The target is the UPF0102 protein NDR86_10420 from Nocardia: MADKLALGAFGERLAARHLRAAGMRIVDRNWRCRYGELDLIARDAAVTAFVEVKTRTGLSFGRPAEAVTRAKQQRIRRLALLWLAEHPGPRRRIRFDVVSVLVLPDRPAVVEHLEAVF

The starting binder is a nanobody, numbered sequentially along its chain: QVQLQQSGGGLVQAGGSLRLSCAASGRTSEIYEMGWFRQAPGKEREFVGGIALRFSALTYADSVRGRFTISRDDAKATVYLQMNSLKPEDTAVYYCATAPSDADFDLPEGADIWGQGTQVTVSS

Predicted structure:
């Protein structure tokens, strides 16, 4: 029986690996406040990306990850502002990304990175 | 405590194949991820590929994807790296390593136990 929490944590580490390979630095993970949580926050010279990670198993390769609902998009935008208020620094553009991680037994994990999806 | 014993390696011509083995002993039930790093002369140690044992989930560096395959034999507590279509730039000392569940295994500092290293030399 798959442990969904452990699978999600593994998926987030694979997403972080992908972001580092793309030249970004992970500046925060699993940031929480009373209004919710942010999965990964990554940065390069130009942008601060707030990254939602979706981890799944057993699905066909041809189907995209579920879209982030409008309610969740609004929550993530709000949380991003709170995070930025707590982490002052040079201004960068803000970007909201989704990383979809498909974990299949005995096959390479599939990572799909959708930049600036909302 | 966990110990890792590597075997395999050697000299092979470009286009050839080798298989590396990494046998774990001791408290192997505590191993979350096993895999391989390599270090060419004058270069930093780099991730090659790994398997998260709980999920049988495989990951590979882009430079080896499609050419290298990781498999395991649970009865022997052993992980294998099958290296095909070898190129001179694959020449390095190969290290197997383990990582705990909370580490970024793509980073050398995320590994906690290392094998002794095995030389692989690919001649042109």
């Amino acid at each position: 029986m798959a442990d969904k929490l452990a699978l999600g944590a593994f998926g987030e580490r694979l997403a972080a690996r992908h972001l580092r390979a793309a030249g970004m630095r992970i500046v925060d993970r699993n940031w929480r406040c009373r209004y919710g949580e942010l999965d990964l926050i990554a940065r390069d010279a130009a942008v601060t990306a707030f990254v939602e990670v979706k981890t799944r198993t057993g699905l066909s390769f041809g189907r995209p990850a579920e879209a982030v609902t409008r309610a969740k998009q609004q929550r993530i935008r709000r949380l991003a502002l709170l995070w930025l208020a707590e982490h002052p620094g040079p201004r960068r553009r803000i970007r909201f990304d989704v990383v979809s991680v498909l974990v299949l037994p005995d096959r390479p994990a599939v990572v799909e990175h959708l930049e600036a999806v909302f | 405590q966990v110990q890792l014993q590597q075997s395999g390696g050697g000299l092979v011509q470009a286009g050839g194949s080798l298989r590396l083995s990494c046998a774990a002993s001791g408290r192997t039930s505590e191993i979350y991820e096993m895999g391989w790093f390599r270090q060419a002369p004058g270069k930093e140690r780099e991730f090659v590929g790994g398997i998260a044992l709980r999920f049988s989930a495989l990951t590979y560096a882009d430079s080896v994807r499609g050419r290298f395959t990781i498999s395991r034999d649970d009865a022997k507590a052993t992980v294998y790296l099958q290296m095909n279509s070898l190129k001179p730039e694959d020449t390095a000392v190969y290290y197997c390593a383990t990582a705990p569940s909370d580490a970024d295994f793509d980073l050398p500092e995320g590994a906690d136990i290392w094998g002794q290293g095995t030389q692989v030399t690919v001649s042109s």

Every structure and outcome here is a computed prediction, and none is a laboratory measurement.

What happens when the binder takes A52->D and F55->Y in CDR2, along with S101->P in CDR3? Predicted binding is greatly reduced. D52 stays against the target's F10 and adds a salt bridge to R13, as does the binder's E33. Y55 keeps the packing on the target's A6, L7 and F10 and adds hydrogen bonds to the backbone of D3 and L7.

However, P101 lacks the backbone hydrogen bond that S101 makes to the target's R13. The binder's Y32 also lets go of F10 and R13, and its R54 stops packing on D3. New polar contacts evidently do not guarantee a better design, though no single replacement can be blamed. The starting design remains the template, the best design so far, on which each step builds.

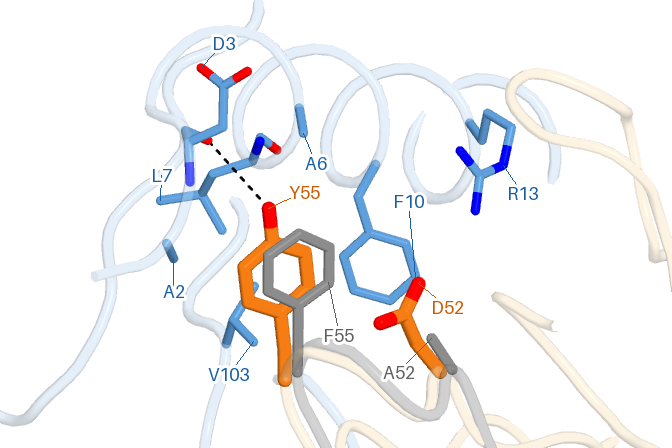
F55->Y and A52->D near the target's D3, A6, L7, F10 and R13, with old side chains in gray, new ones in orange and target residues in blue. Throughout, dashed lines are the polar contacts of just the one model drawn; the text follows the consensus of the predictions, so the two can differ.

How does the binder fare with Y32->H in CDR1, R54->P in CDR2 and S101->P? It ranks far lower, with no reliable placement on the target. In the template, Y32 packs on the target's F10, Y32 and S101 hydrogen-bond to R13, and R54 forms a salt bridge with D3. Proline has neither a charge nor a backbone NH, and it restricts a loop's shape, so either proline could be responsible.

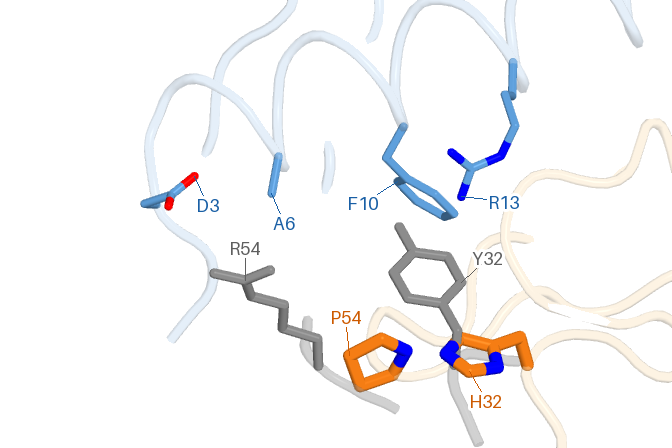
R54->P and Y32->H beside the target's D3, A6, F10 and R13.

What does L58->F do on its own in CDR2? It is predicted to be very harmful, leaving the binding pose uncertain. L58 lies against D106 and R107 in a target loop, while its backbone hydrogen-bonds to that of A109. A rigid aromatic ring may be too bulky to let the two backbones meet.

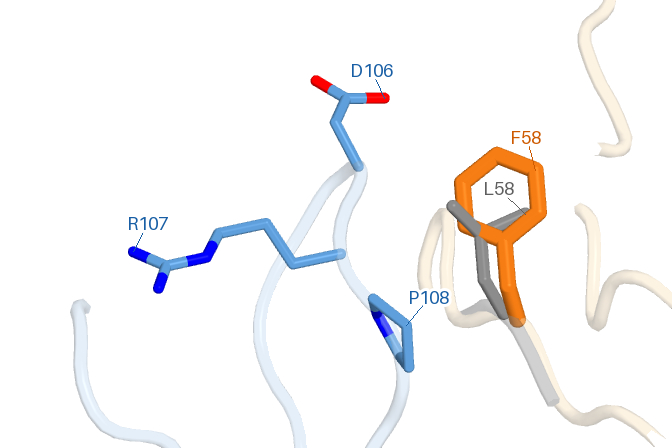
L58->F next to the target's D106, R107 and P108.

And F55->S, in the same binder loop? This is expected to hurt badly, and no convincing complex emerges. F55 rests on A6, L7 and F10, a hydrophobic patch on a target helix. A small, polar serine would probably leave much of that patch uncovered.

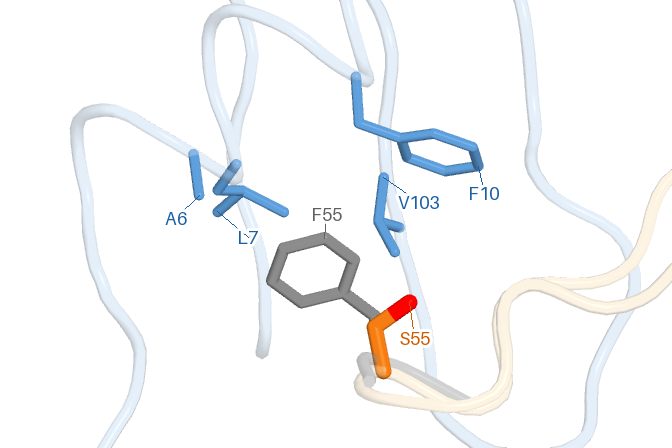
F55->S, overlaid on the template's pose, with the target's A6, L7, F10 and V103.

What about L58->S? Predicted binding is improved. Serine gives up leucine's packing on the target's D106 and R107, but keeps the backbone hydrogen bond to A109 and adds one to the backbone of R107. Elsewhere, the binder's R54 stops packing on the target's D3 while retaining the salt bridge. A smaller side chain seems to let the backbones pair more closely, which also fits the phenylalanine result. S58 enters the template.

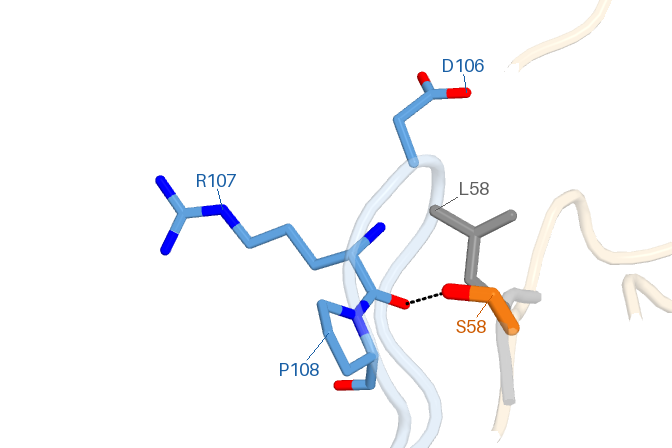
L58->S alongside the target's D106, R107 and P108.

How do Y32->Q and the CDR3 replacements A103->N and D106->Y work together? They are predicted to diminish binding sharply, and the binder finds no dependable pose. In the template, Y32 packs on the target's F10 and the backbone of A103 hydrogen-bonds to R13. The binder's D106 forms salt bridges with the target's R17 and R20. Losing that negative charge is a plausible cause, but this step does not isolate it.

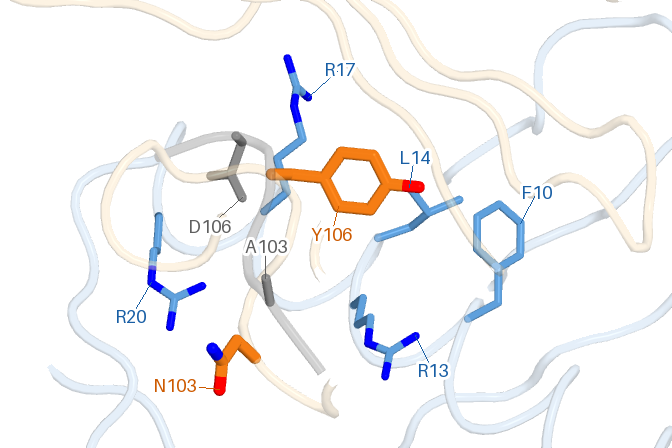
The binder's D106->Y and A103->N with the target's F10, R13, L14, R17 and R20.

What follows from S56->G in CDR2? The design ranks higher. S56 hydrogen-bonds to the target's D106 through both side chain and backbone. Glycine keeps the backbone bond and adds another to the backbone of the target's R107, while the binder's framework residue R72 gains a salt bridge to the target's D106. Removing the side chain may let the loop settle closer and give R72 access to that aspartate. G56 is carried forward.

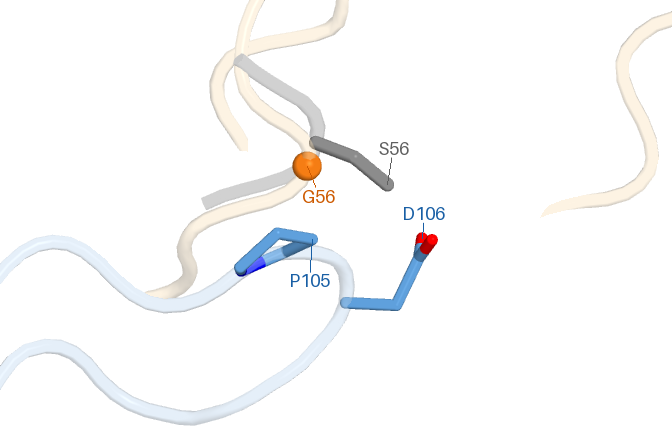
S56->G by the target's P105 and D106.

What if the binder receives R54->K, T59->R and D106->E? Predicted binding drops steeply, and the pose becomes unreliable. The replacements at 54 and 106 preserve charge but alter the geometry available for salt bridges, to the target's D3 and to its R17 and R20 respectively. T59, in CDR2, packs on the target's L14 and hydrogen-bonds to R17. An arginine there would bring bulk and positive charge to an already positive surface, making it a likely but unproven culprit.

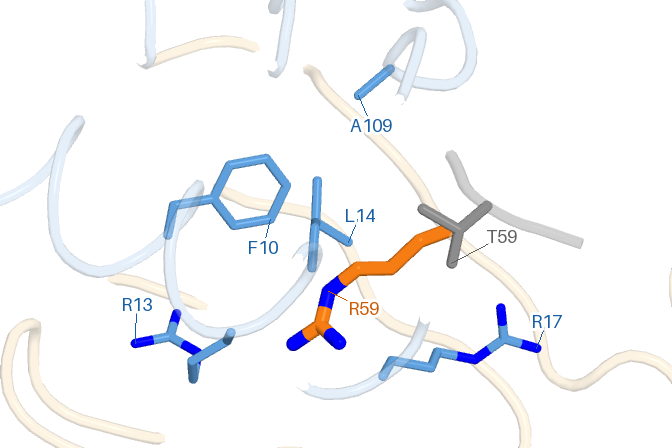
T59->R among the target's F10, R13, L14, R17 and A109.

Where do Y32->H, A52->N and the CDR3 replacement P100->L lead? Together they are predicted to boost binding. H32 gives up tyrosine's contacts with the target's F10 and R13, N52 packs on F10 as alanine does, and position 100 makes no lasting contact before or after.

The gains appear at other binder positions. D102 now packs on the target's R13 and forms a salt bridge with it, while S101 loses its backbone hydrogen bond to that arginine. S58 also gains a hydrogen bond to the backbone of the target's R107. A shift in CDR3 could explain the new pairing with R13, but credit cannot be assigned to any one replacement. All three join the template.

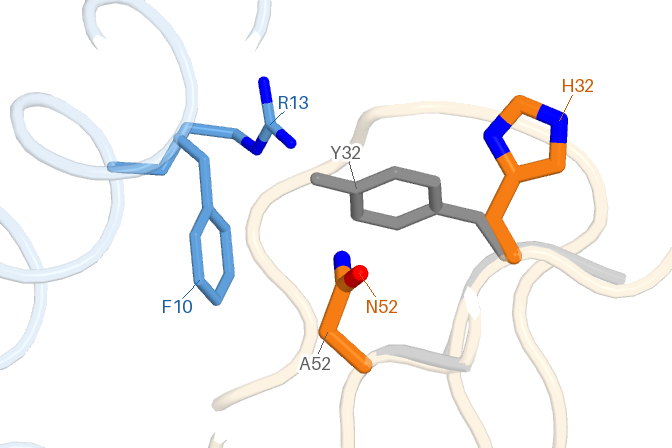
A52->N and Y32->H near the target's F10 and R13.

What is the effect of F55->D and T59->R, combined with F105->I in CDR3? The set is expected to hurt severely, with no trustworthy pose. Aspartate would put a charge on the hydrophobic patch of the target's A6, L7 and F10, and arginine again replaces the threonine that contacts L14 and R17. The binder's F105 only grazes R17, though it might support its own loop. Any of these could contribute.

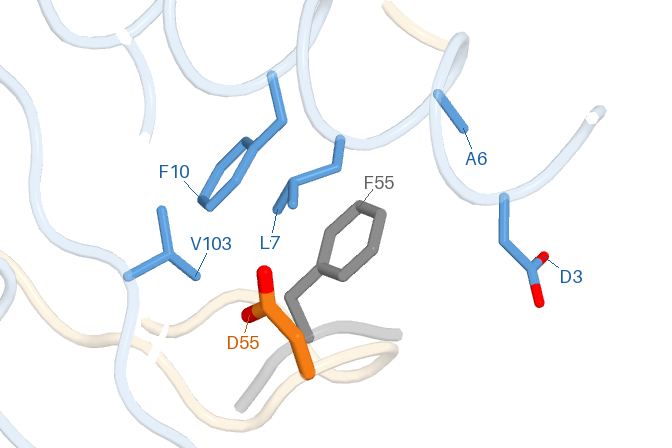
F55->D, superimposed on the template's pose, with the target's D3, A6, L7, F10 and V103.

How does CDR3 respond to A103->W, D104->W and D106->Q? This variant ranks far below the template and cannot be placed with confidence. A103 has only marginal contact with the target's R13, but the binder's D104 forms salt bridges with R20 and R29, and its D106 with R17 and R20. Neutralizing both aspartates while adding two large rings probably spoils the match to this arginine-rich surface.

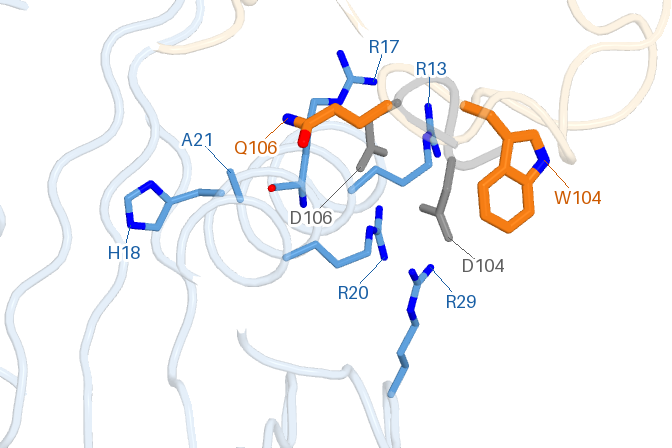
The binder's D106->Q and D104->W, set onto the template's pose, with the target's R13, R17, R20 and R29.

What does the single replacement F55->H bring? Predicted binding is much reduced. Histidine still packs on the target's L7 and F10 but loses A6, and the neighboring binder residue R54 loses its salt bridge to D3. A ring alone is apparently not enough. Taken with the serine result, this suggests that the patch needs phenylalanine's size and nonpolar character.

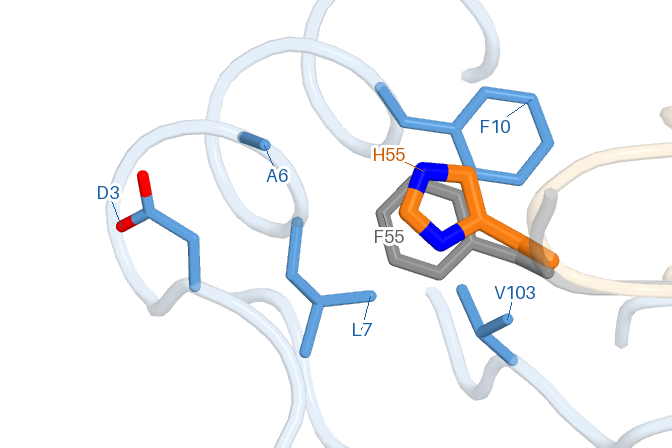
F55->H facing the target's D3, A6, L7, F10 and V103.

How about S58->K? It is predicted to be harmful. Lysine keeps the backbone pairing with the target's R107 and A109 and packs on the target's D106 and R107, much as leucine does. It loses serine's additional hydrogen bond to the R107 backbone, and forms no salt bridge with the nearby aspartate. Once more, a compact side chain seems to be worth more here than added packing.

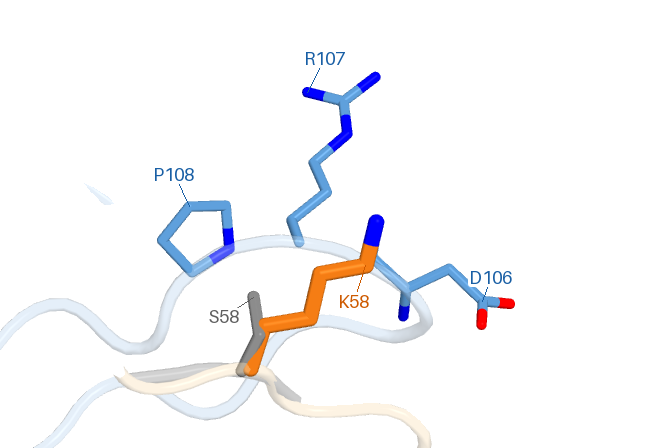
S58->K beside the target's D106, R107 and P108.

What comes of I51->H in CDR2? The design ranks lower. Both isoleucine and histidine only brush the target's D106, so direct contacts explain little. The binder's S58 does lose its extra hydrogen bond to the backbone of the target's R107, suggesting that I51 helps hold CDR2 in shape.

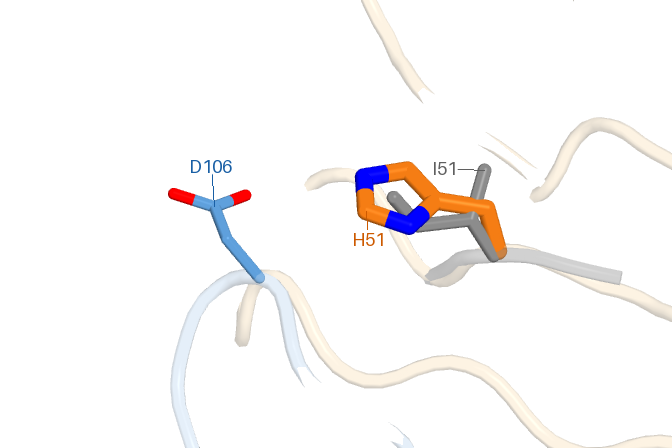
I51->H near the target's D106.

What happens with E33->V in CDR1, S58->N and D102->Y? They are predicted to weaken binding greatly, and no clear pose is found. The binder loses the acids that pair with the target's R17 (E33) and R13 (D102), while asparagine enlarges the side chain next to the target's R107. Each change is a plausible liability, and their effects cannot be separated.

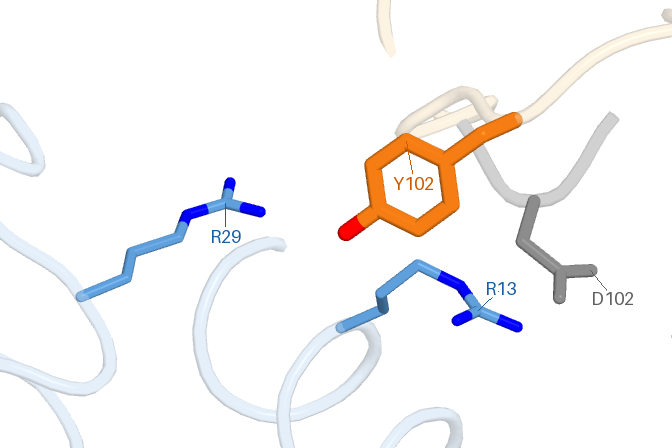
D102->Y, overlaid on the template's pose, with the target's R13 and R29.

And D104->F by itself? It is expected to hurt a great deal. The ring packs on the target's R13, A16 and R29, but aspartate's salt bridges to R20 and R29 are gone. The binder's E33 also switches from the target's R17 to R13, and T59 loses its hydrogen bond to R17. The charge at 104 appears to anchor a wider polar network in a way that this new packing cannot.

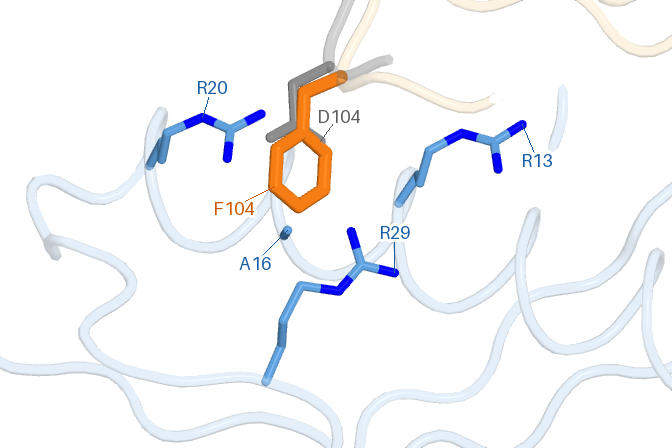
D104->F among the target's R13, A16, R20 and R29.

The best design carries Y32->H, A52->N, S56->G, L58->S and P100->L. It ranks far higher than the starting nanobody, and its interface is predicted with confidence.

Its sequence is: QVQLQQSGGGLVQAGGSLRLSCAASGRTSEIHEMGWFRQAPGKEREFVGGINLRFGASTYADSVRGRFTISRDDAKATVYLQMNSLKPEDTAVYYCATALSDADFDLPEGADIWGQGTQVTVSS

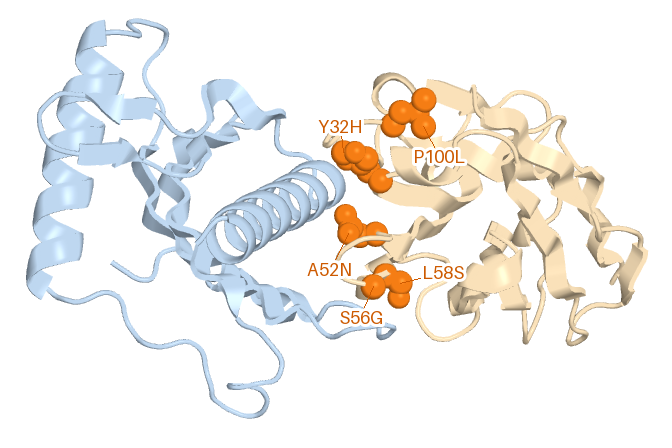
The whole final complex, with the target in pale blue, the binder in pale orange and side chains that differ from the start as orange spheres.

For this target, the predictions favor a binder that covers the hydrophobic patch of A6, L7 and F10 with phenylalanine at 55, flanked by the binder's N52 and A57 on F10 and R54 paired with D3. Along the target's loop from D106 to A109, they favor backbone pairing through small residues, glycine at 56 and serine at 58. The binder's Y60 and R72 add contacts to that loop, and I51 is worth keeping.

The target's R13, R17, R20 and R29 are matched by acidic binder residues at 33, 102, 104 and 106, of which only D104 is tested alone. The binder's F47, T59 and L107 also contact this surface. The predictions disfavor smaller or more polar residues at 55, large side chains at 58 and trading the charge at 104 for aromatic bulk. Arginine at 59 and proline at 54 or 101 also look risky, although they appear only in combination with other replacements.